# Nanobody mutations against a Desulfocapsaceae PH domain-containing protein

Target, a PH domain-containing protein from Desulfocapsaceae: MKIFIGITQNQEEIQRLLTYQGGTKDSLTELGPFLSQEDALLWLNHLKEKIRNLEELSSMENTSKDGGWYGFTFEQI

Starting nanobody, numbered sequentially: QVQLQESGGGLVQPGGSLRLSCAASGLTSSFYSTGWFRQAPGKEREFVAMISASGRSTDYADSVKGRFTISRDNGKNTVYLQMDSLKPEDTAVYYCAASLSIRLSGRWVVIDESWGQGTQVTVSS

A model of the two together, with the target as the first chain:
Amino acid sequence: MKIFIGITQNQEEIQRLLTYQGGTKDSLTELGPFLSQEDALLWLNHLKEKIRNLEELSSMENTSKDGGWYGFTFEQI
Amino acid sequence: QVQLQESGGGLVQPGGSLRLSCAASGLTSSFYSTGWFRQAPGKEREFVAMISASGRSTDYADSVKGRFTISRDNGKNTVYLQMDSLKPEDTAVYYCAASLSIRLSGRWVVIDESWGQGTQVTVSS
């Protein structure tokens, strides 16, 4: 069982990533908006230290310097 | 590691008000849910109130509904508990706690949890 984690400025990307990676909606965590990308990265790195079987997904849809940042996790079955 | 510091406790008359603060340092509290708990002498710690990381969801113990209001200011990494219409039974040490959880297999799993050292609230005539 693999757990995916990521941050994105586009909440709608989360649903696409969930579908693409074969994740389950019951395992989806969404968090945000963070105050900054720095805060979102702090959250992401903190979870990576605590969870061993965690794989980071990169956002492909970030376009705004001042847009909000959101975090997510989900399980792949 | 998140470190929490409570403040704002004190002595107040019945019917009075206090505002507690829970300031976070180390890591931003903006990704933690934060709650207030209290413990009177000789009693088990009990839930008082909680606020989600986003600030959009709150919950209260029945004994404090309508009298206490939890809020957060993520720009200051601080969660507040406004306590109005205080009663002698509200006397306790109040603790804030921050938790970080993710959803695994349909349930919430606590990944990290941190507690403050407590602040005394005394309601006495």
């Amino acid at each position: 069982m693999k757990i995916f984690i990521g941050i994105t400025q586009n909440q709608e990307e989360i649903q696409r990533l969930l579908t693409y990676q074969g994740g389950t909606k019951d395992s989806l965590t969404e968090l945000g908006p963070f105050l900054s990308q720095e805060d979102a990265l702090l959250w992401l790195n903190h979870l990576k230290e605590k969870i061993r079987n965690l794989e980071e997904l990169s956002s492909m849809e970030n376009t705004s310097k001042d847009g909000g940042w959101y975090g997510f996790t989900f399980e792949q079955i | 590691q998140v470190q929490l510091q409570e403040s704002g406790g004190g002595l107040v008359q019945p019917g009075g008000s206090l505002r507690l603060s829970c300031a976070a340092s180390g890591l931003t509290s903006s990704f933690y849910s934060t709650g207030w708990f209290r413990q009177a002498p000789g009693k088990e710690r009990e839930f008082v109130a909680m606020i989600s990381a986003s600030g959009r969801s709150t919950d209260y113990a029945d004994s404090v509904k309508g009298r206490f209001t939890i809020s957060r200011d993520n720009g200051k990494n601080t969660v507040y508990l406004q306590m109005d219409s205080l009663k002698p039974e509200d006397t306790a040490v109040y603790y804030c706690a921050a938790s970080l959880s993710i959803r695994l297999s349909g349930r919430w799993v606590v990944i990290d949890e941190s507690w403050g050292q407590g602040t005394q609230v005394t309601v006495s005539s």

All structures and binding effects were computed with a model, not measured.

## CDR1 and CDR3 side chains

Trial 1 changed binder Thr28 to Trp and Ser105 to Tyr, and the variant was predicted to bind far worse than the starting design. Thr28, in CDR1, had grazed target Asp39, while Ser105, in CDR3, had hydrogen-bonded to target Glu75 through both backbone and side chain. The model could not place the variant reliably, and either bulky ring may have been responsible.

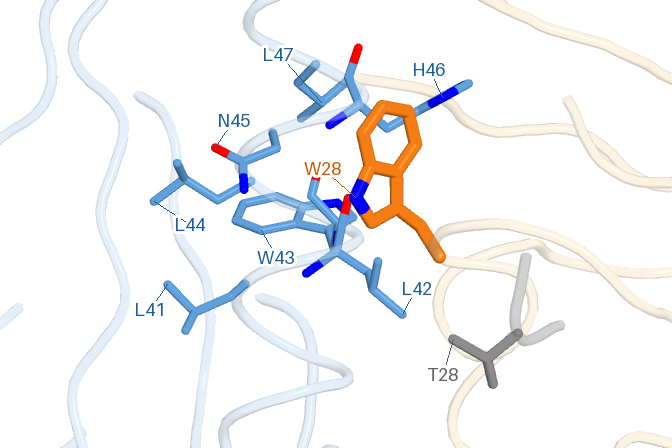
Thr28 to Trp, overlaid on the earlier pose near target Leu42 and His46, with the old side chain gray, the new one orange and target residues blue. These views use one predicted model apiece and draw its polar contacts as dashes; the description keeps to bonds found in a majority of the models.

With Ile102 to Val and Trp108 to Pro in trial 2, predicted engagement was impaired. Val102 sat more firmly against target Leu47 and Ile51 than isoleucine had, but Pro108 lost tryptophan's contact with target Thr29. Binder Ser105 also lost a hydrogen bond to target Glu75, suggesting a wider disturbance of CDR3.

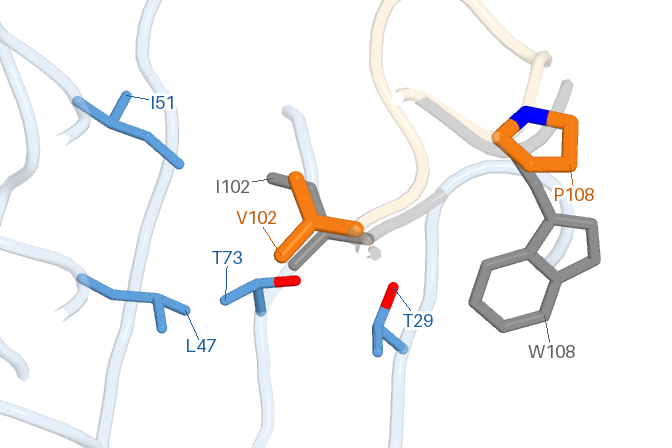
Ile102 to Val and Trp108 to Pro, with target Thr29, Leu47, Ile51 and Thr73.

Trial 3 combined Phe31 to Leu, Tyr32 to Arg, Ser54 to Lys and Gly106 to Ser, giving, by the model's reckoning, a far weaker binder. Phe31 had nestled among target Leu31, Phe34, Leu42 and Trp43, and Tyr32 had hydrogen-bonded to target His46; the other two positions had made only light contact. No dependable pose emerged, so the loss of the aromatic rings was only a plausible cause.

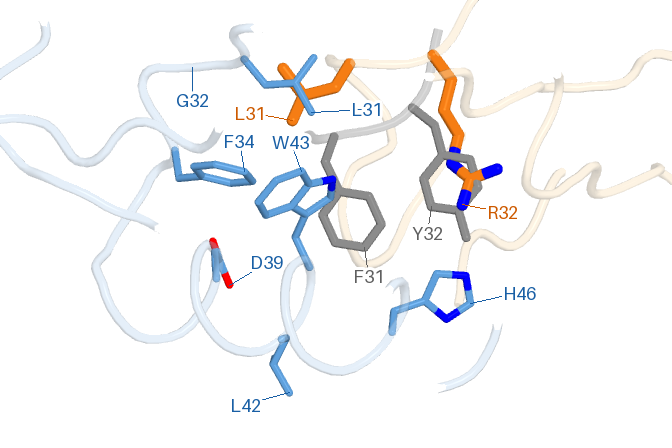
Phe31 to Leu and Tyr32 to Arg, with target Phe34, Leu42, Trp43 and His46.

## CDR1 beside the target helix

The trial 4 variant, carrying Thr28 to Ala, Ser30 to Trp, Phe31 to Val and Ser101 to Asn, was predicted to bind worse. Trp30 gained contact with target Phe34, Leu35 and Asp39, but Val31 kept only target Phe34 and Trp43, losing Leu31 and Leu42. Ala28 made no lasting contact, and Asn101 brushed target Thr29 as serine had. The new tryptophan may not have compensated for a less completely covered hydrophobic patch.

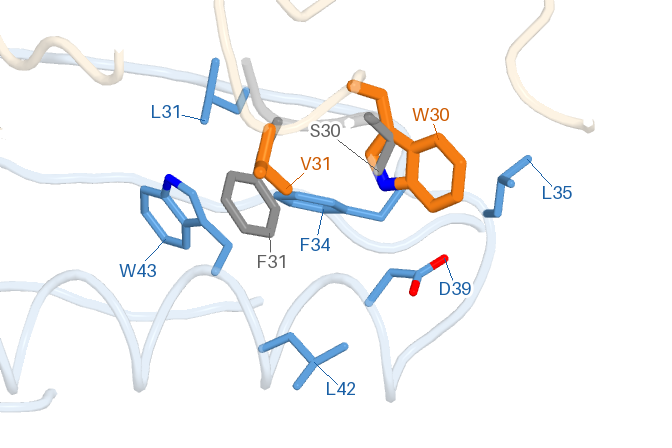
Phe31 to Val and Ser30 to Trp, with target Phe34, Leu35, Asp39 and Trp43.

When the binder took on Leu27 to Val, Ser30 to Ala, Ser101 to Gln and Ser105 to Pro in trial 5, expected engagement fell sharply. The first three positions had been only lightly involved, and the variant had no trustworthy pose. Proline lacks both a hydroxyl and a backbone NH, so it could hardly have reproduced Ser105's bonds to target Glu75, though its effect was not isolated.

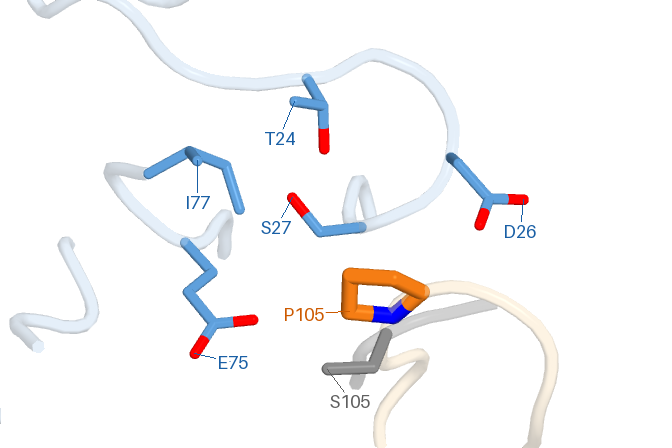
Ser105 to Pro, with target Asp26, Ser27 and Glu75.

Trial 6 paired Thr28 to Phe with Phe31 to Tyr, and the model judged it a weaker binder than the running best. Its placement was too uncertain to read new contacts. The mutations put a large ring where threonine had skimmed target Asp39 and a polar hydroxyl into the hydrophobic patch around target Trp43; either could have been unfavorable.

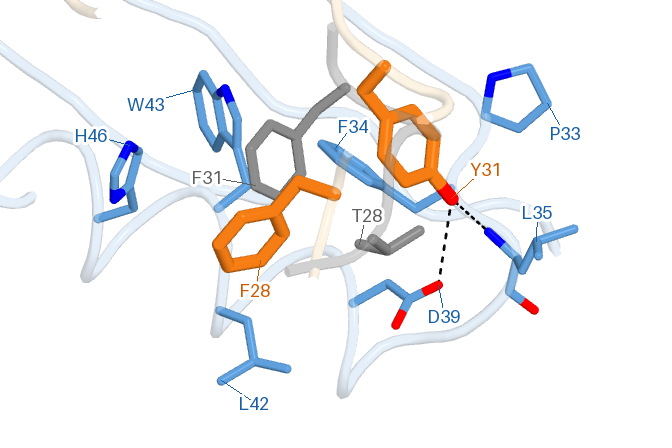
Phe31 to Tyr and Thr28 to Phe, with target Phe34, Asp39, Leu42 and Trp43.

For Thr28 to Tyr with Ile102 to Thr, in trial 7, the prediction was much worse binding, again without a settled pose. Threonine brought polarity to a position bordering target Leu47 and Ile51. Every aromatic tried at binder position 28 had now accompanied a loss, but so had alanine, and each had come with other mutations, so crowding remained unproven.

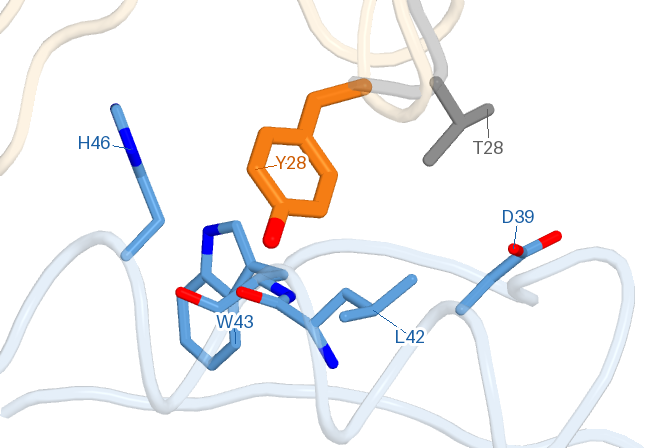
Thr28 to Tyr, with target Asp39, Leu42, Trp43 and His46.

## Around target Asp26, Asp39 and Glu75

With Leu100 to Val and Gly106 to His in trial 8, predicted engagement was preserved. The shorter Val100 only grazed target Trp43 and Leu47, whereas leucine had rested against Leu47. His106 lay against target Asp26 and hydrogen-bonded to it, where glycine had scarcely reached. A loss and a gain may have cancelled, and neither mutation was kept.

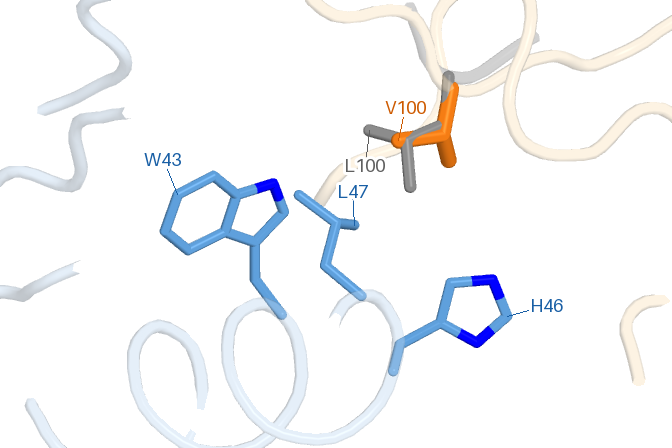
Leu100 to Val, with target Trp43, His46 and Leu47.

Trial 9 introduced Ser30 to Arg and Ser105 to Asn, which the model rated about as good a binder as the running best. Arg30 turned a slight contact with target Asp39 into a salt bridge, while Asn105 retained only the backbone bond to target Glu75. Binder Ile111 lost contact with target Leu47 and Lys50, and binder Asp112 lost its bond to target His46, perhaps offsetting the new charge pair. The starting design remained the running best.

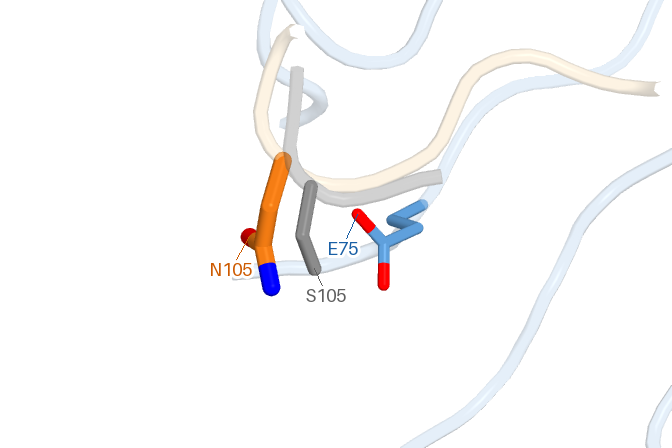
Ser105 to Asn, with target Glu75.

The variant with Arg103 to Pro and Asp112 to Glu, trial 10, was predicted to bind far worse and could not be positioned reliably. Arg103 had lain along target Asp26 and Ser27, bonding to the Asp26 backbone and, through its own backbone, to target Thr29. Proline would remove that long side chain and the backbone NH, a more drastic change than lengthening the acid that had bonded to target His46.

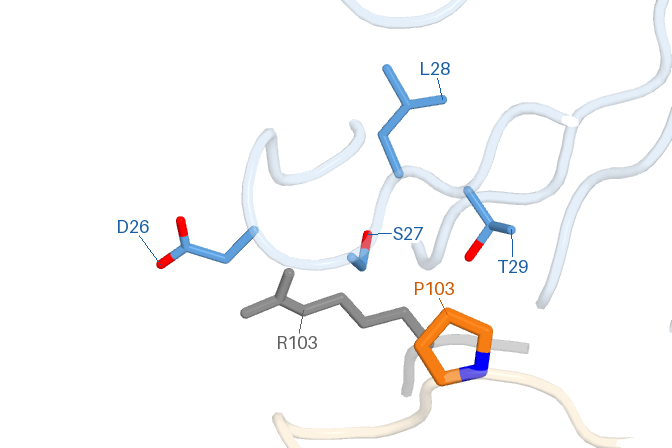
Arg103 to Pro, with target Asp26, Ser27, Leu28 and Thr29.

## Around target His46, Lys50 and Ile51

When the binder took on Leu27 to Lys and Asp112 to Glu in trial 11, predicted engagement was enhanced, and this became the running best. Lys27 gave up leucine's faint contacts with target Leu42 and His46, while Glu112 kept the hydrogen bond to His46. These contacts did not explain the gain, although glutamate's longer reach may have suited nearby target Lys50. The result also pointed to Pro103 as the likelier problem in trial 10.

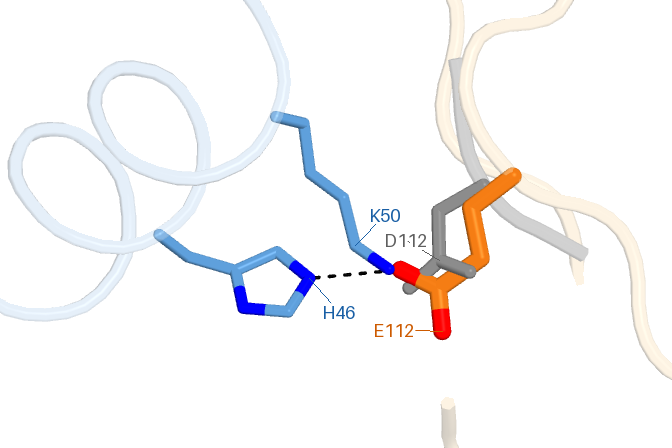
Asp112 to Glu, with target His46 and Lys50.

Trial 12 tested Thr28 to Pro and Ile111 to Phe, and by the model's reckoning it matched the running best. Pro28 came just within reach of target Asp39. Phe111 kept target Ile51 but gave up isoleucine's contacts with Leu47 and Lys50, while binder Ile102 settled against target Thr29, Ile51 and Thr73. Contact seemed to have been redistributed, and the pair was not adopted.

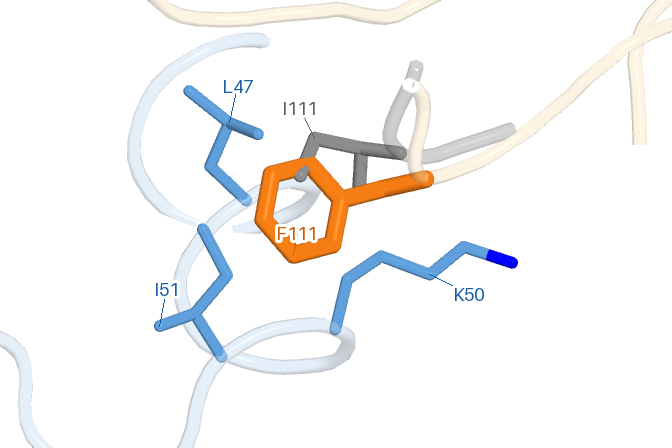
Ile111 to Phe, with target Leu47, Lys50 and Ile51.

In trial 13, Ser54 to Lys, Ser101 to Lys, Ile111 to Leu and Glu112 to Leu together gave much worse predicted binding. With no reliable pose, the cause stayed open. Both serines had been peripheral, and Leu111 altered the shape facing target Leu47, Lys50 and Ile51. Leu112 could not have formed the side-chain hydrogen bond to target His46 that both acids had made.

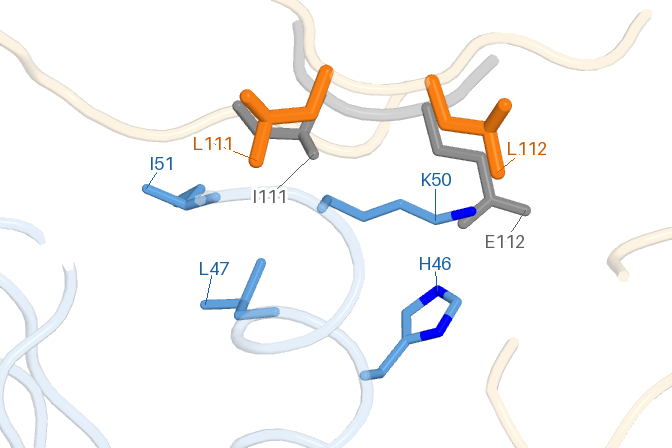
Ile111 to Leu and Glu112 to Leu, with target His46, Leu47, Lys50 and Ile51.

## The target's strands and hydrophobic patch

With Ser54 to Arg and Leu104 to Arg in trial 14, engagement was expected to stay about the same. Arg54, in CDR2, hydrogen-bonded to the backbone of target Pro33, which serine had only brushed. Arg104 kept leucine's contacts with target Ile3 and Glu75 and added a salt bridge to Glu75. The cost of stripping water from charged groups may have offset these bonds, and the running best stood.

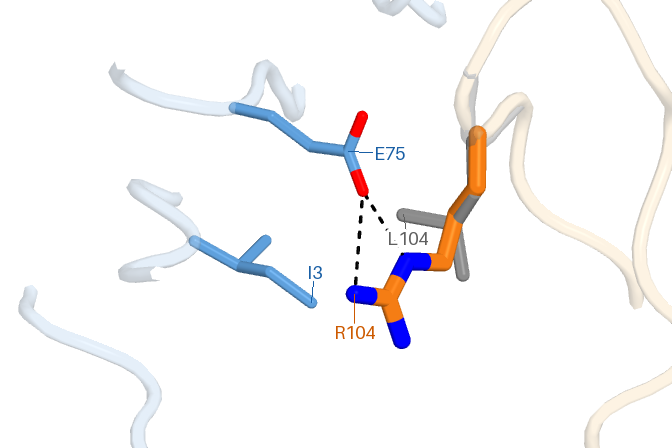
Leu104 to Arg, with target Ile3 and Glu75.

Trial 15 made Phe31 to Tyr and Leu100 to Phe, a weaker binder in the model's estimate. Tyr31 gained target Leu31, Phe34 and a hydrogen bond to His46, but lost Leu42. Phe100 kept target Leu47 and also reached His46. The added contacts did not account for the decline, though both variants containing Tyr31 had now fared worse.

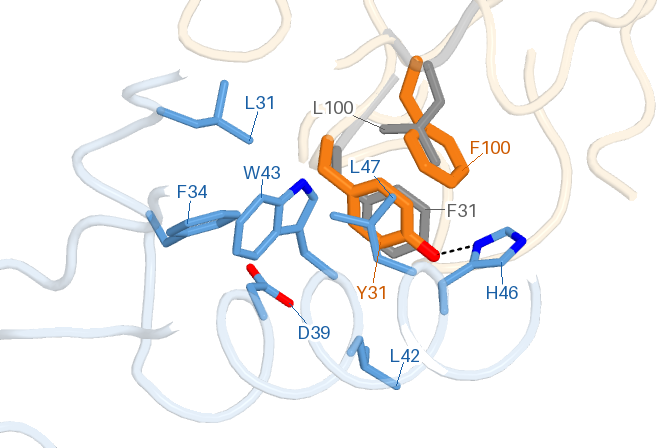
Phe31 to Tyr and Leu100 to Phe, with target Phe34, Leu42, Trp43, His46 and Leu47.

The trial 16 variant, with Lys27 to Leu, Thr28 to Pro, Ser101 to Arg and Ile111 to Phe, was predicted to bind better and became the running best. Leu27 lay against target Leu42 and His46, and Pro28 against Leu42, where neither predecessor had held a contact. Arg101 still only skimmed target Thr29, and Phe111 again kept just target Ile51. Since Pro28 and Phe111 together had been neutral in trial 12, the gain apparently needed Leu27, Arg101 or both, possibly through a snugger fit of CDR1 against the helix.

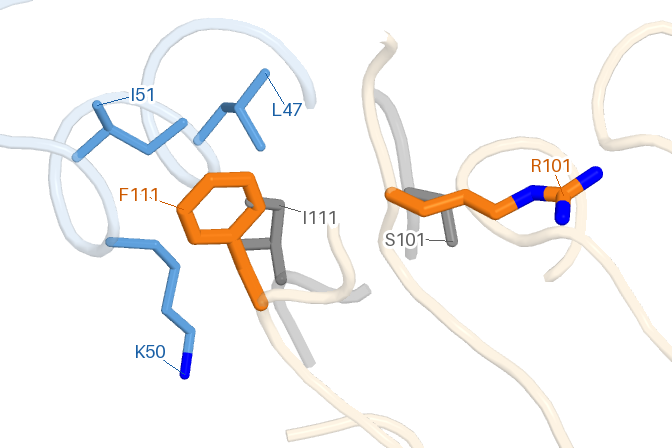
Ile111 to Phe and Ser101 to Arg, with target Leu47, Lys50 and Ile51.

## Positions within CDR1

When the binder took on Ser29 to Ile and Ser33 to Ala in trial 17, predicted engagement was enhanced, and both mutations were carried forward. Neither position touched the target steadily before or after, and binder Ile102 lost contact with target Thr29. The contacts offered no explanation; the less polar side chains may have helped shape CDR1 from within.

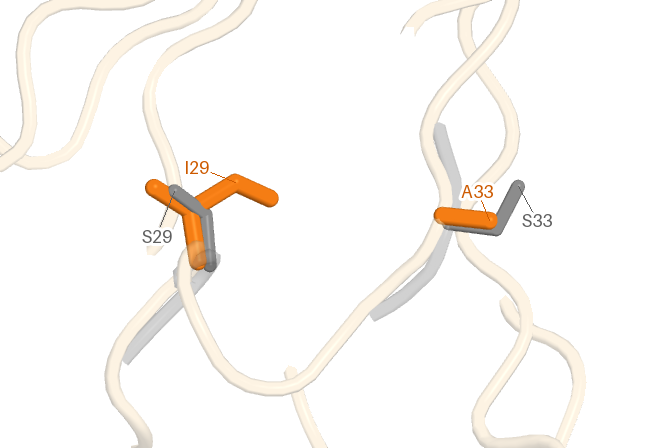
Ser29 to Ile and Ser33 to Ala, with no target residue close enough to be drawn.

Trial 18 changed Leu27 to Gln and Phe31 to Trp, and the model rated it weaker than the running best. Gln27 lost target Leu42 and His46, while Trp31 kept target Phe34, Leu42 and Trp43 and traded Asp39 for His46. Binder Pro28 also left target Leu42. New polar contacts, including a salt bridge from binder Arg56 to target Glu30, suggested a shifted binder that had not recovered its lost hydrophobic contact.

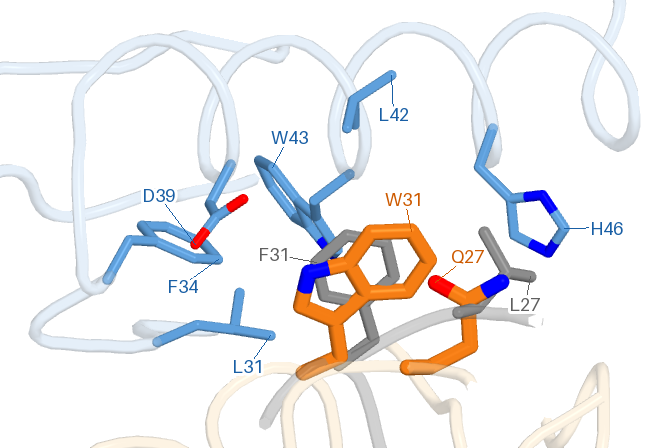
Phe31 to Trp and Leu27 to Gln, with target Phe34, Asp39, Leu42, Trp43 and His46.

## What the target favors in a binder

The best design overall came from trial 17 and carried Thr28 to Pro, Ser29 to Ile, Ser33 to Ala, Ser101 to Arg, Ile111 to Phe and Asp112 to Glu. It was predicted to bind far better than the start, with a confidently modelled interface.

Final nanobody: QVQLQESGGGLVQPGGSLRLSCAASGLPISFYATGWFRQAPGKEREFVAMISASGRSTDYADSVKGRFTISRDNGKNTVYLQMDSLKPEDTAVYYCAASLRIRLSGRWVVFEESWGQGTQVTVSS

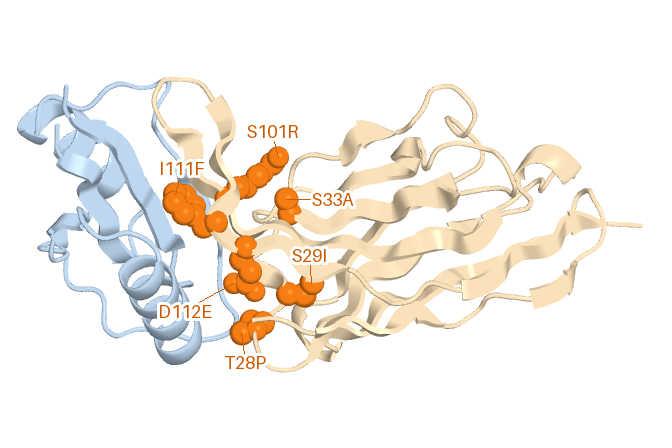
The final complex, with the target pale blue, the binder pale orange and side chains that differ from the start shown as orange spheres.

The predictions favored hydrophobic cover along the target helix. Binder Phe31 met target Phe34, Leu42 and Trp43, with binder Leu27 and Pro28 beside Leu42, supported perhaps by nonpolar residues at binder positions 29 and 33. In CDR3, Leu100 and Ile102 covered target Leu47, and Phe111 met target Ile51, as isoleucine also had.

They also favored precisely placed polar groups: binder Arg103 along target Asp26 to Thr29, Ser105 bonded to target Glu75, and an acid at binder position 112, where glutamate ultimately bonded to target His46 and formed a salt bridge with Lys50. Nearby, binder Leu104 rested on target Ile3, and Trp108 on target Thr29.

Although no mutation was tested alone, the predictions argued against replacing binder Phe31, placing aromatics at 28, putting proline at 103, 105 or 108, or removing the acid at 112. Added salt bridges from binder positions 30 and 104 brought no net predicted gain in the combinations tried.